# An antibody Fv against a bacterial cytoplasmic protein

A helical glutamate lay at the heart of the site on this target, a bacterial cytoplasmic protein, where the starting antibody met it with an arginine, a tyrosine and a leucine. Every complex described here was a model, and every binding outcome was predicted from such models rather than measured.

Target sequence: MSTQKYALFAFNGDPMCFIHVLLNGIEFKEKGHEVQIIMEGSATKLVRDLNGEGSTPSHTMYRKAREMGLIAGACKACSNQMGVLEDVKEQEIPFRDEMHGHPSIPQFREEGWEVITF

Starting Fv: VH: QVQLVESGGGVVRPGRSLRLSCAASGFDISAPIKNWVRQAPGKGLEWVAYIGRRREEKYYRDSVKGRFTISRDDSKNTLYLQMNSLRTEDTAVYYCARKQQRYDSRTRQVSLNEVWGLGTTVTVSS VL: DIVMTQSPLSLSVTPGEPASISCRSSQSVLDIVGFSFLDWYLQKPGHSPQLLIYLVDFRFSGVPDRFSGSGSGTEYTLKISRVEAEDVGVYYCMQRVQAPRTFGQGTKLEIK

Numbering is sequential along each chain, not by an antibody scheme. Antibody residues carry VH or VL, and unprefixed residues, such as that glutamate, E67, belong to the target. Each mutant was built on and compared with the reference, the best design up to that point.

## The light chain along the E67 helix

With VL D31Y + VL L55Q + VL R101E, predicted affinity fell. The original residues had touched T60, lain against K64 and E67, and formed a salt bridge with E53, respectively. The mutant could not be placed reliably, so repulsion between the new glutamate and E53 was only a plausible contributor.

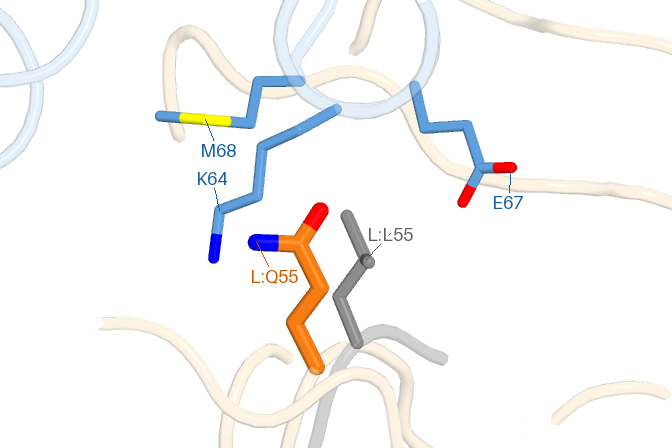
VL L55Q is laid onto the earlier pose near K64, E67 and M68, with the old side chain gray, the new one orange and target residues blue. In every panel, a dashed line is a polar contact in that particular model; the text counts only contacts that most of the models share.

VH Y59A + VL I32L + VL L55Y left predicted affinity about level, and the start remained the reference. VL Y55 added a hydrogen bond to E67, but VL L32 lacked the contact with T56, VH A59 no longer grazed E53, and VL F37 came away from R63 and K64. Gains and losses may have cancelled.

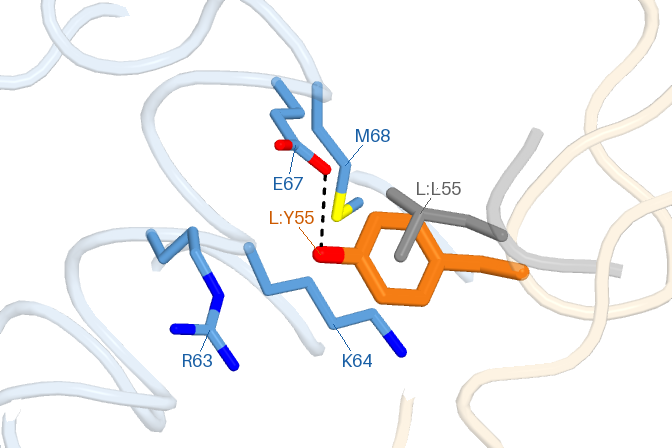
VL L55Y is shown with R63, K64, E67 and M68.

VL F37W raised predicted affinity sharply and became the reference. This CDR-L1 tryptophan lay against R63 and K64, just as the phenylalanine had. Its larger ring probably covered those long, cationic side chains better, enough to outweigh a lost salt bridge between VL R101 and E53.

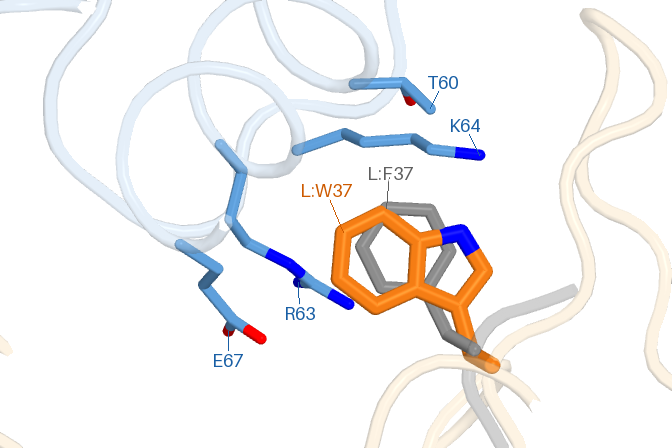
VL F37W is shown with T60, R63, K64 and E67.

## Around E53, E67 and E92

Predicted affinity rose with VH P32G + VH Q109T + VL A99F, and all three were carried forward. VL F99 reached E53, which the alanine had not. VH G32 skimmed E90 like the proline, and VH T109 made no lasting contact. Elsewhere, VH Y59 settled against E53 and VH R98 formed a salt bridge with E92. No single edit could be credited.

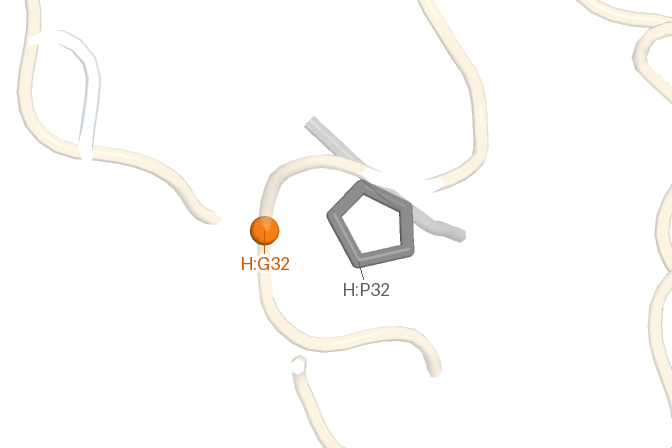
VH P32G is shown with the old binder laid onto the new pose and no target residue close enough to draw.

VH K99R + VL F58L brought a rise in predicted affinity and gave the next reference. Where the CDR-H3 lysine had hardly reached E67, arginine formed a salt bridge, while VL L58 gave up most of the contact with M68. The broad guanidinium group likely suited the carboxylate, though the edits were not tested apart.

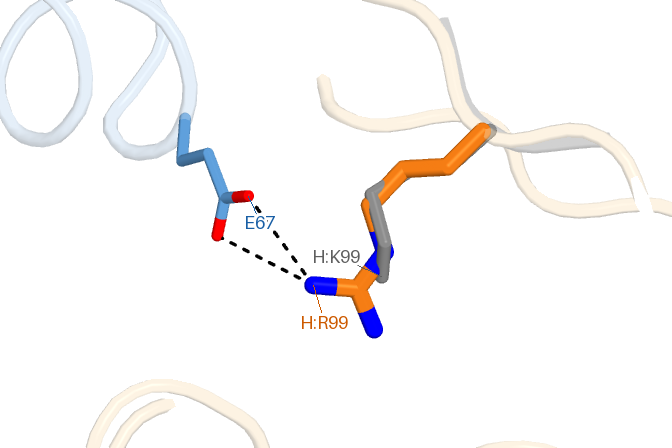
VH K99R is shown with E67.

With VH L112G, predicted affinity fell steeply. The leucine had only brushed E67, too little to explain so large an effect. VH Q101 also lost its hydrogen bond to R66 and VL Y54 left E67, suggesting that the leucine helped hold its surroundings in shape.

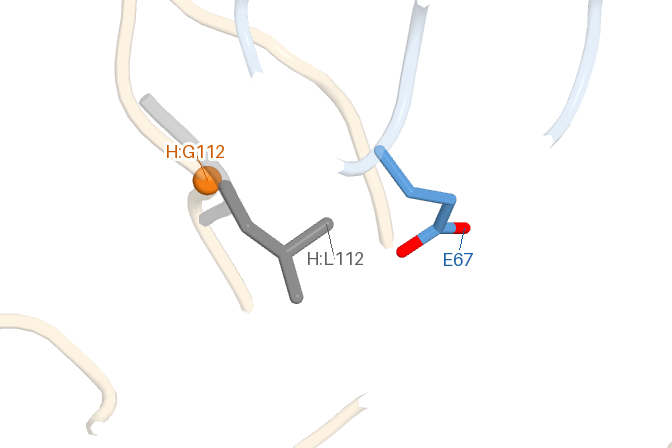
VH L112G is shown with E67.

VH R53V made no appreciable difference to predicted affinity and was not kept. Valine removed a positive charge from beside R66 but offered only faint contact with N51 and G52. Any relief from repulsion was apparently small.

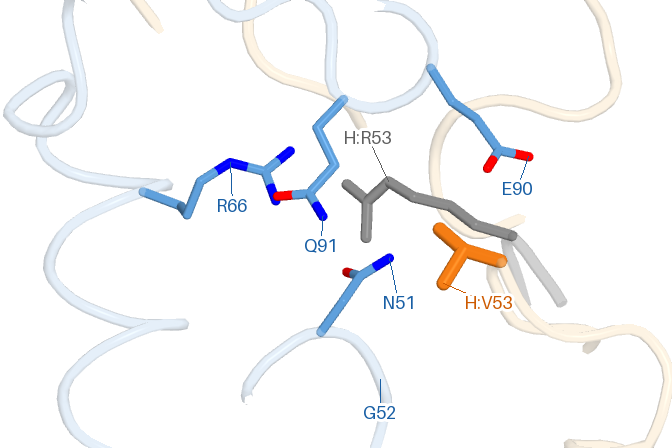
VH R53V is shown with N51, G52, R66, E90 and Q91.

For VH R99Q + VL W37Q, predicted affinity fell a long way. The edits removed the charge paired with E67 and the ring covering R63 and K64, and no dependable binding geometry emerged. Neutral glutamine presumably could not fill those roles, but each edit's share was unknown.

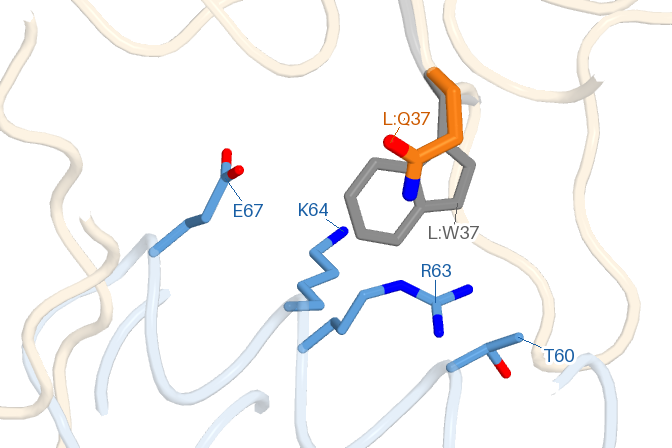
VL W37Q is laid onto the earlier pose beside T60, R63, K64 and E67.

VH R98L + VL V33E + VL Y54A caused a large fall in predicted affinity. VH L98 lost the salt bridge to E92, and VL A54, in the framework, no longer reached E67. VL E33 stayed against P57 and M61, but put a carboxylate on a nonpolar patch. Any of the three could have been costly.

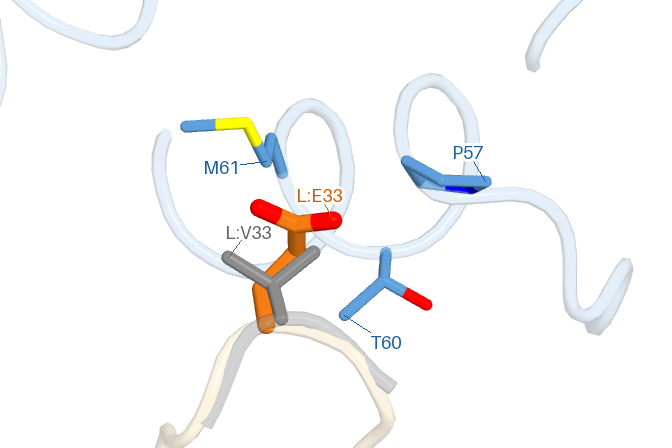
VL V33E is shown with P57, T60 and M61.

## The heavy-chain loops at E53 and R66

Predicted affinity fell with VH E57Y. The CDR-H2 glutamate had rested against G52 and E53 and hydrogen-bonded to the E53 backbone. Tyrosine kept only the packing with E53, and VL F99 lost its own contact there. The backbone bond may have mattered more than the closeness of two acids.

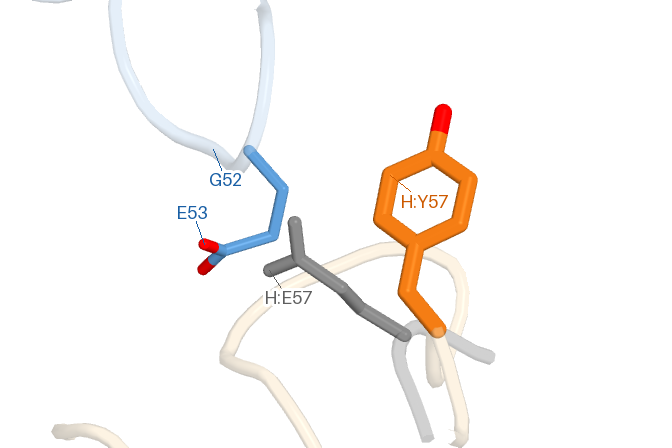
VH E57Y is shown with G52 and E53.

VH Q101Y lowered predicted affinity. The glutamine had hydrogen-bonded to R66 and nestled against R66 and E67, whereas tyrosine merely leaned on R66. The salt bridge from VH R102 to E92 also disappeared, so the ring probably fitted this polar niche poorly.

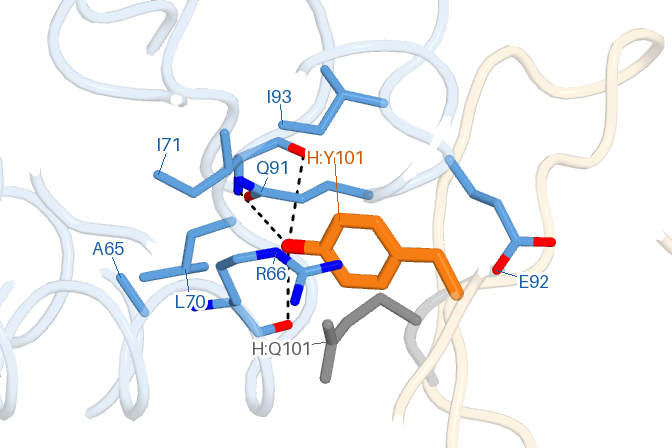
VH Q101Y is shown with R66, I71, Q91, E92 and their neighbours.

With VH R53D + VH R54S + VL Y54N, predicted affinity fell sharply. VH D53 gained a salt bridge to R66 and a hydrogen bond to N51. However, VH S54 lost a hydrogen bond to the R48 backbone, VL N54 scarcely met E67, and VH R102 parted from E92. An attractive new charge pair evidently did not compensate.

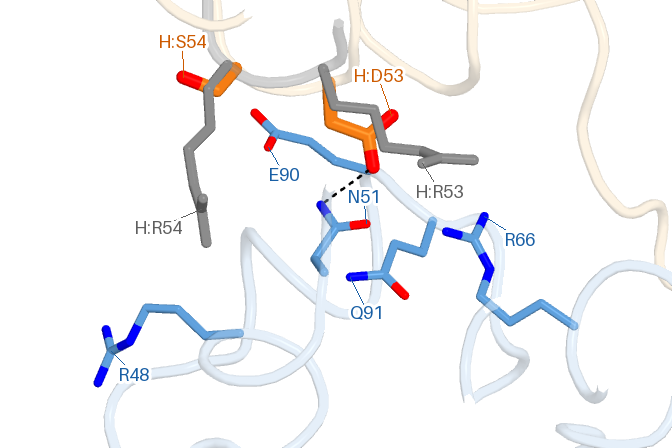
VH R53D + VH R54S is shown with R48, N51, R66, E90 and Q91.

## CDR-L1 over the M61 patch

VH R102I + VL V33E sent predicted affinity far down. Isoleucine could not keep the salt bridge to E92, and glutamate again replaced valine against P57 and M61. Both mutants carrying VL V33E fared badly, consistent with a cost for shielding that charge from water, but both also lost a bridge to E92.

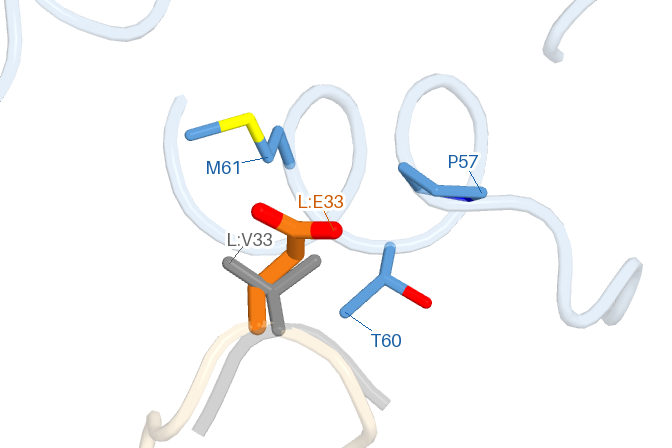
VL V33E is shown with P57, T60 and M61.

For VH A31Y + VL F35V + VL W37E, the fall in predicted affinity was large. VH A31 had sat against E90, VL F35 against I26, M61 and K64, and VL W37 against R63 and K64. The mutant had no trustworthy placement, so the loss of aromatic cover was a likely but unproven cause.

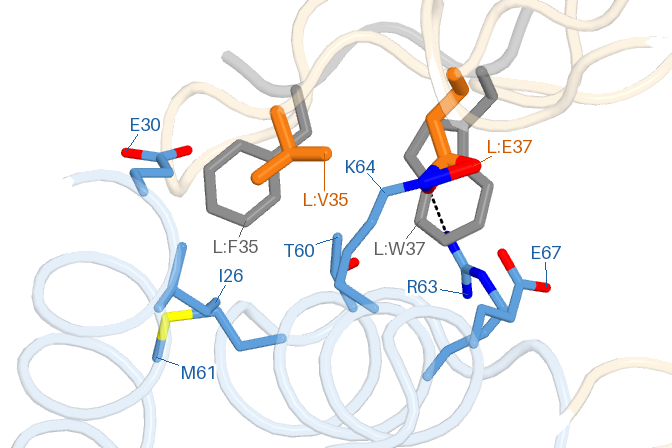
VL F35V + VL W37E is shown with I26, M61, R63, K64 and nearby residues.

## The surfaces near E90, P57 and R66

With VH Q100G, predicted affinity rose, and the mutant became the reference. Glycine gave up hydrogen bonds to R66 and the E90 backbone, and VH R102 lost its bridge to E92. In exchange, VH G32 and VH R53 both hydrogen-bonded to the E90 backbone. Removing the side chain may have let CDR-H1 and CDR-H2 sit closer.

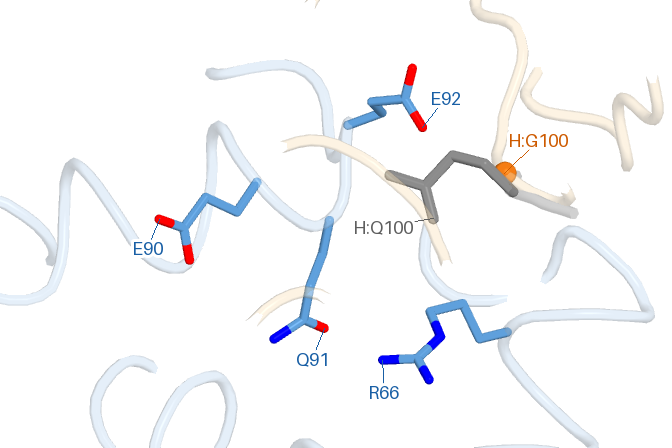
VH Q100G is shown with R66, E90, Q91 and E92.

Predicted affinity held roughly steady with VL I32L, which was not retained. Both isomers rested on P57, which seemed indifferent to their branching.

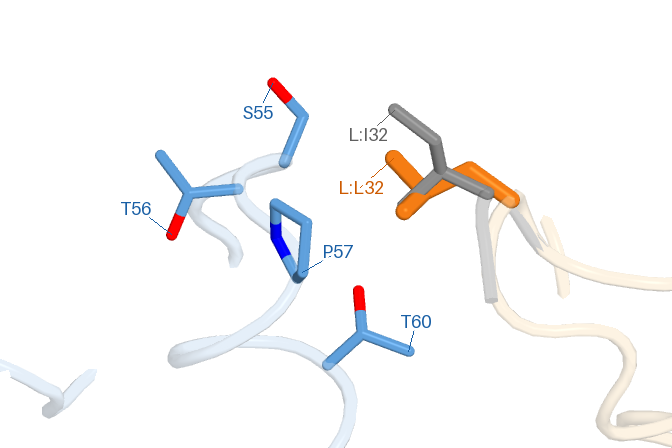
VL I32L is shown with S55, T56, P57 and T60.

VH Q101E produced a fall in predicted affinity. Glutamate gained a salt bridge with R66 but, lacking the amide's donor, lost the hydrogen bond to that residue's backbone. VH R53 lost its bond to E90, and VH R108 its bonds to R96 and E98. A negative charge may also have been unwelcome near E67 and E92.

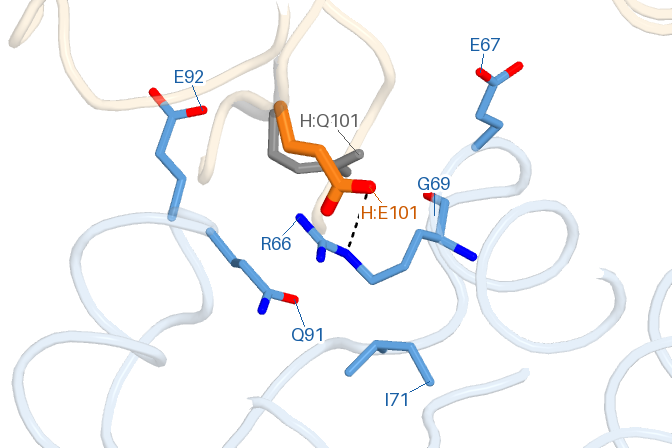
VH Q101E is shown with R66, E67, G69, I71, Q91 and E92.

## The whole interface

The best design carried VH P32G + VH K99R + VH Q100G + VH Q109T + VL F37W + VL F58L + VL A99F, and its predicted affinity stood far above that of the start.

Final Fv: VH: QVQLVESGGGVVRPGRSLRLSCAASGFDISAGIKNWVRQAPGKGLEWVAYIGRRREEKYYRDSVKGRFTISRDDSKNTLYLQMNSLRTEDTAVYYCARRGQRYDSRTRTVSLNEVWGLGTTVTVSS VL: DIVMTQSPLSLSVTPGEPASISCRSSQSVLDIVGFSWLDWYLQKPGHSPQLLIYLVDLRFSGVPDRFSGSGSGTEYTLKISRVEAEDVGVYYCMQRVQFPRTFGQGTKLEIK

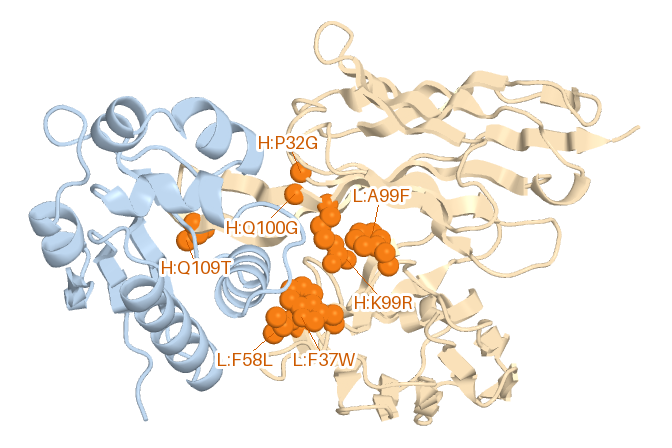
The final complex is shown with the target pale blue, the binder pale orange and side chains that differ from the start as orange spheres.

The predictions favored broad nonpolar cover from CDR-L1, most clearly tryptophan at VL 37 over R63 and K64, alongside VL F35 and VL V33 on the M61 patch. They also favored arginines facing the target's glutamates, with VH R99 and VL R96 at E67 and VH R98 at E92, and aromatic rings such as VL F99 around E53. Apart from the tryptophan, that support came from modelled contacts and combined edits.

Single edits favored glycine at VH 100, glutamine at VH 101, glutamate at VH 57 and leucine at VH 112, while VL 32 accepted either isoleucine or leucine. The predictions argued against trading the hydrogen bonds of VH E57 or VH Q101 for bulk, making VH 101 acidic, or stripping VH L112 because its contact looked slight. Less directly, they discouraged shrinking VL Y54 or putting acids in place of the nonpolar residues of CDR-L1.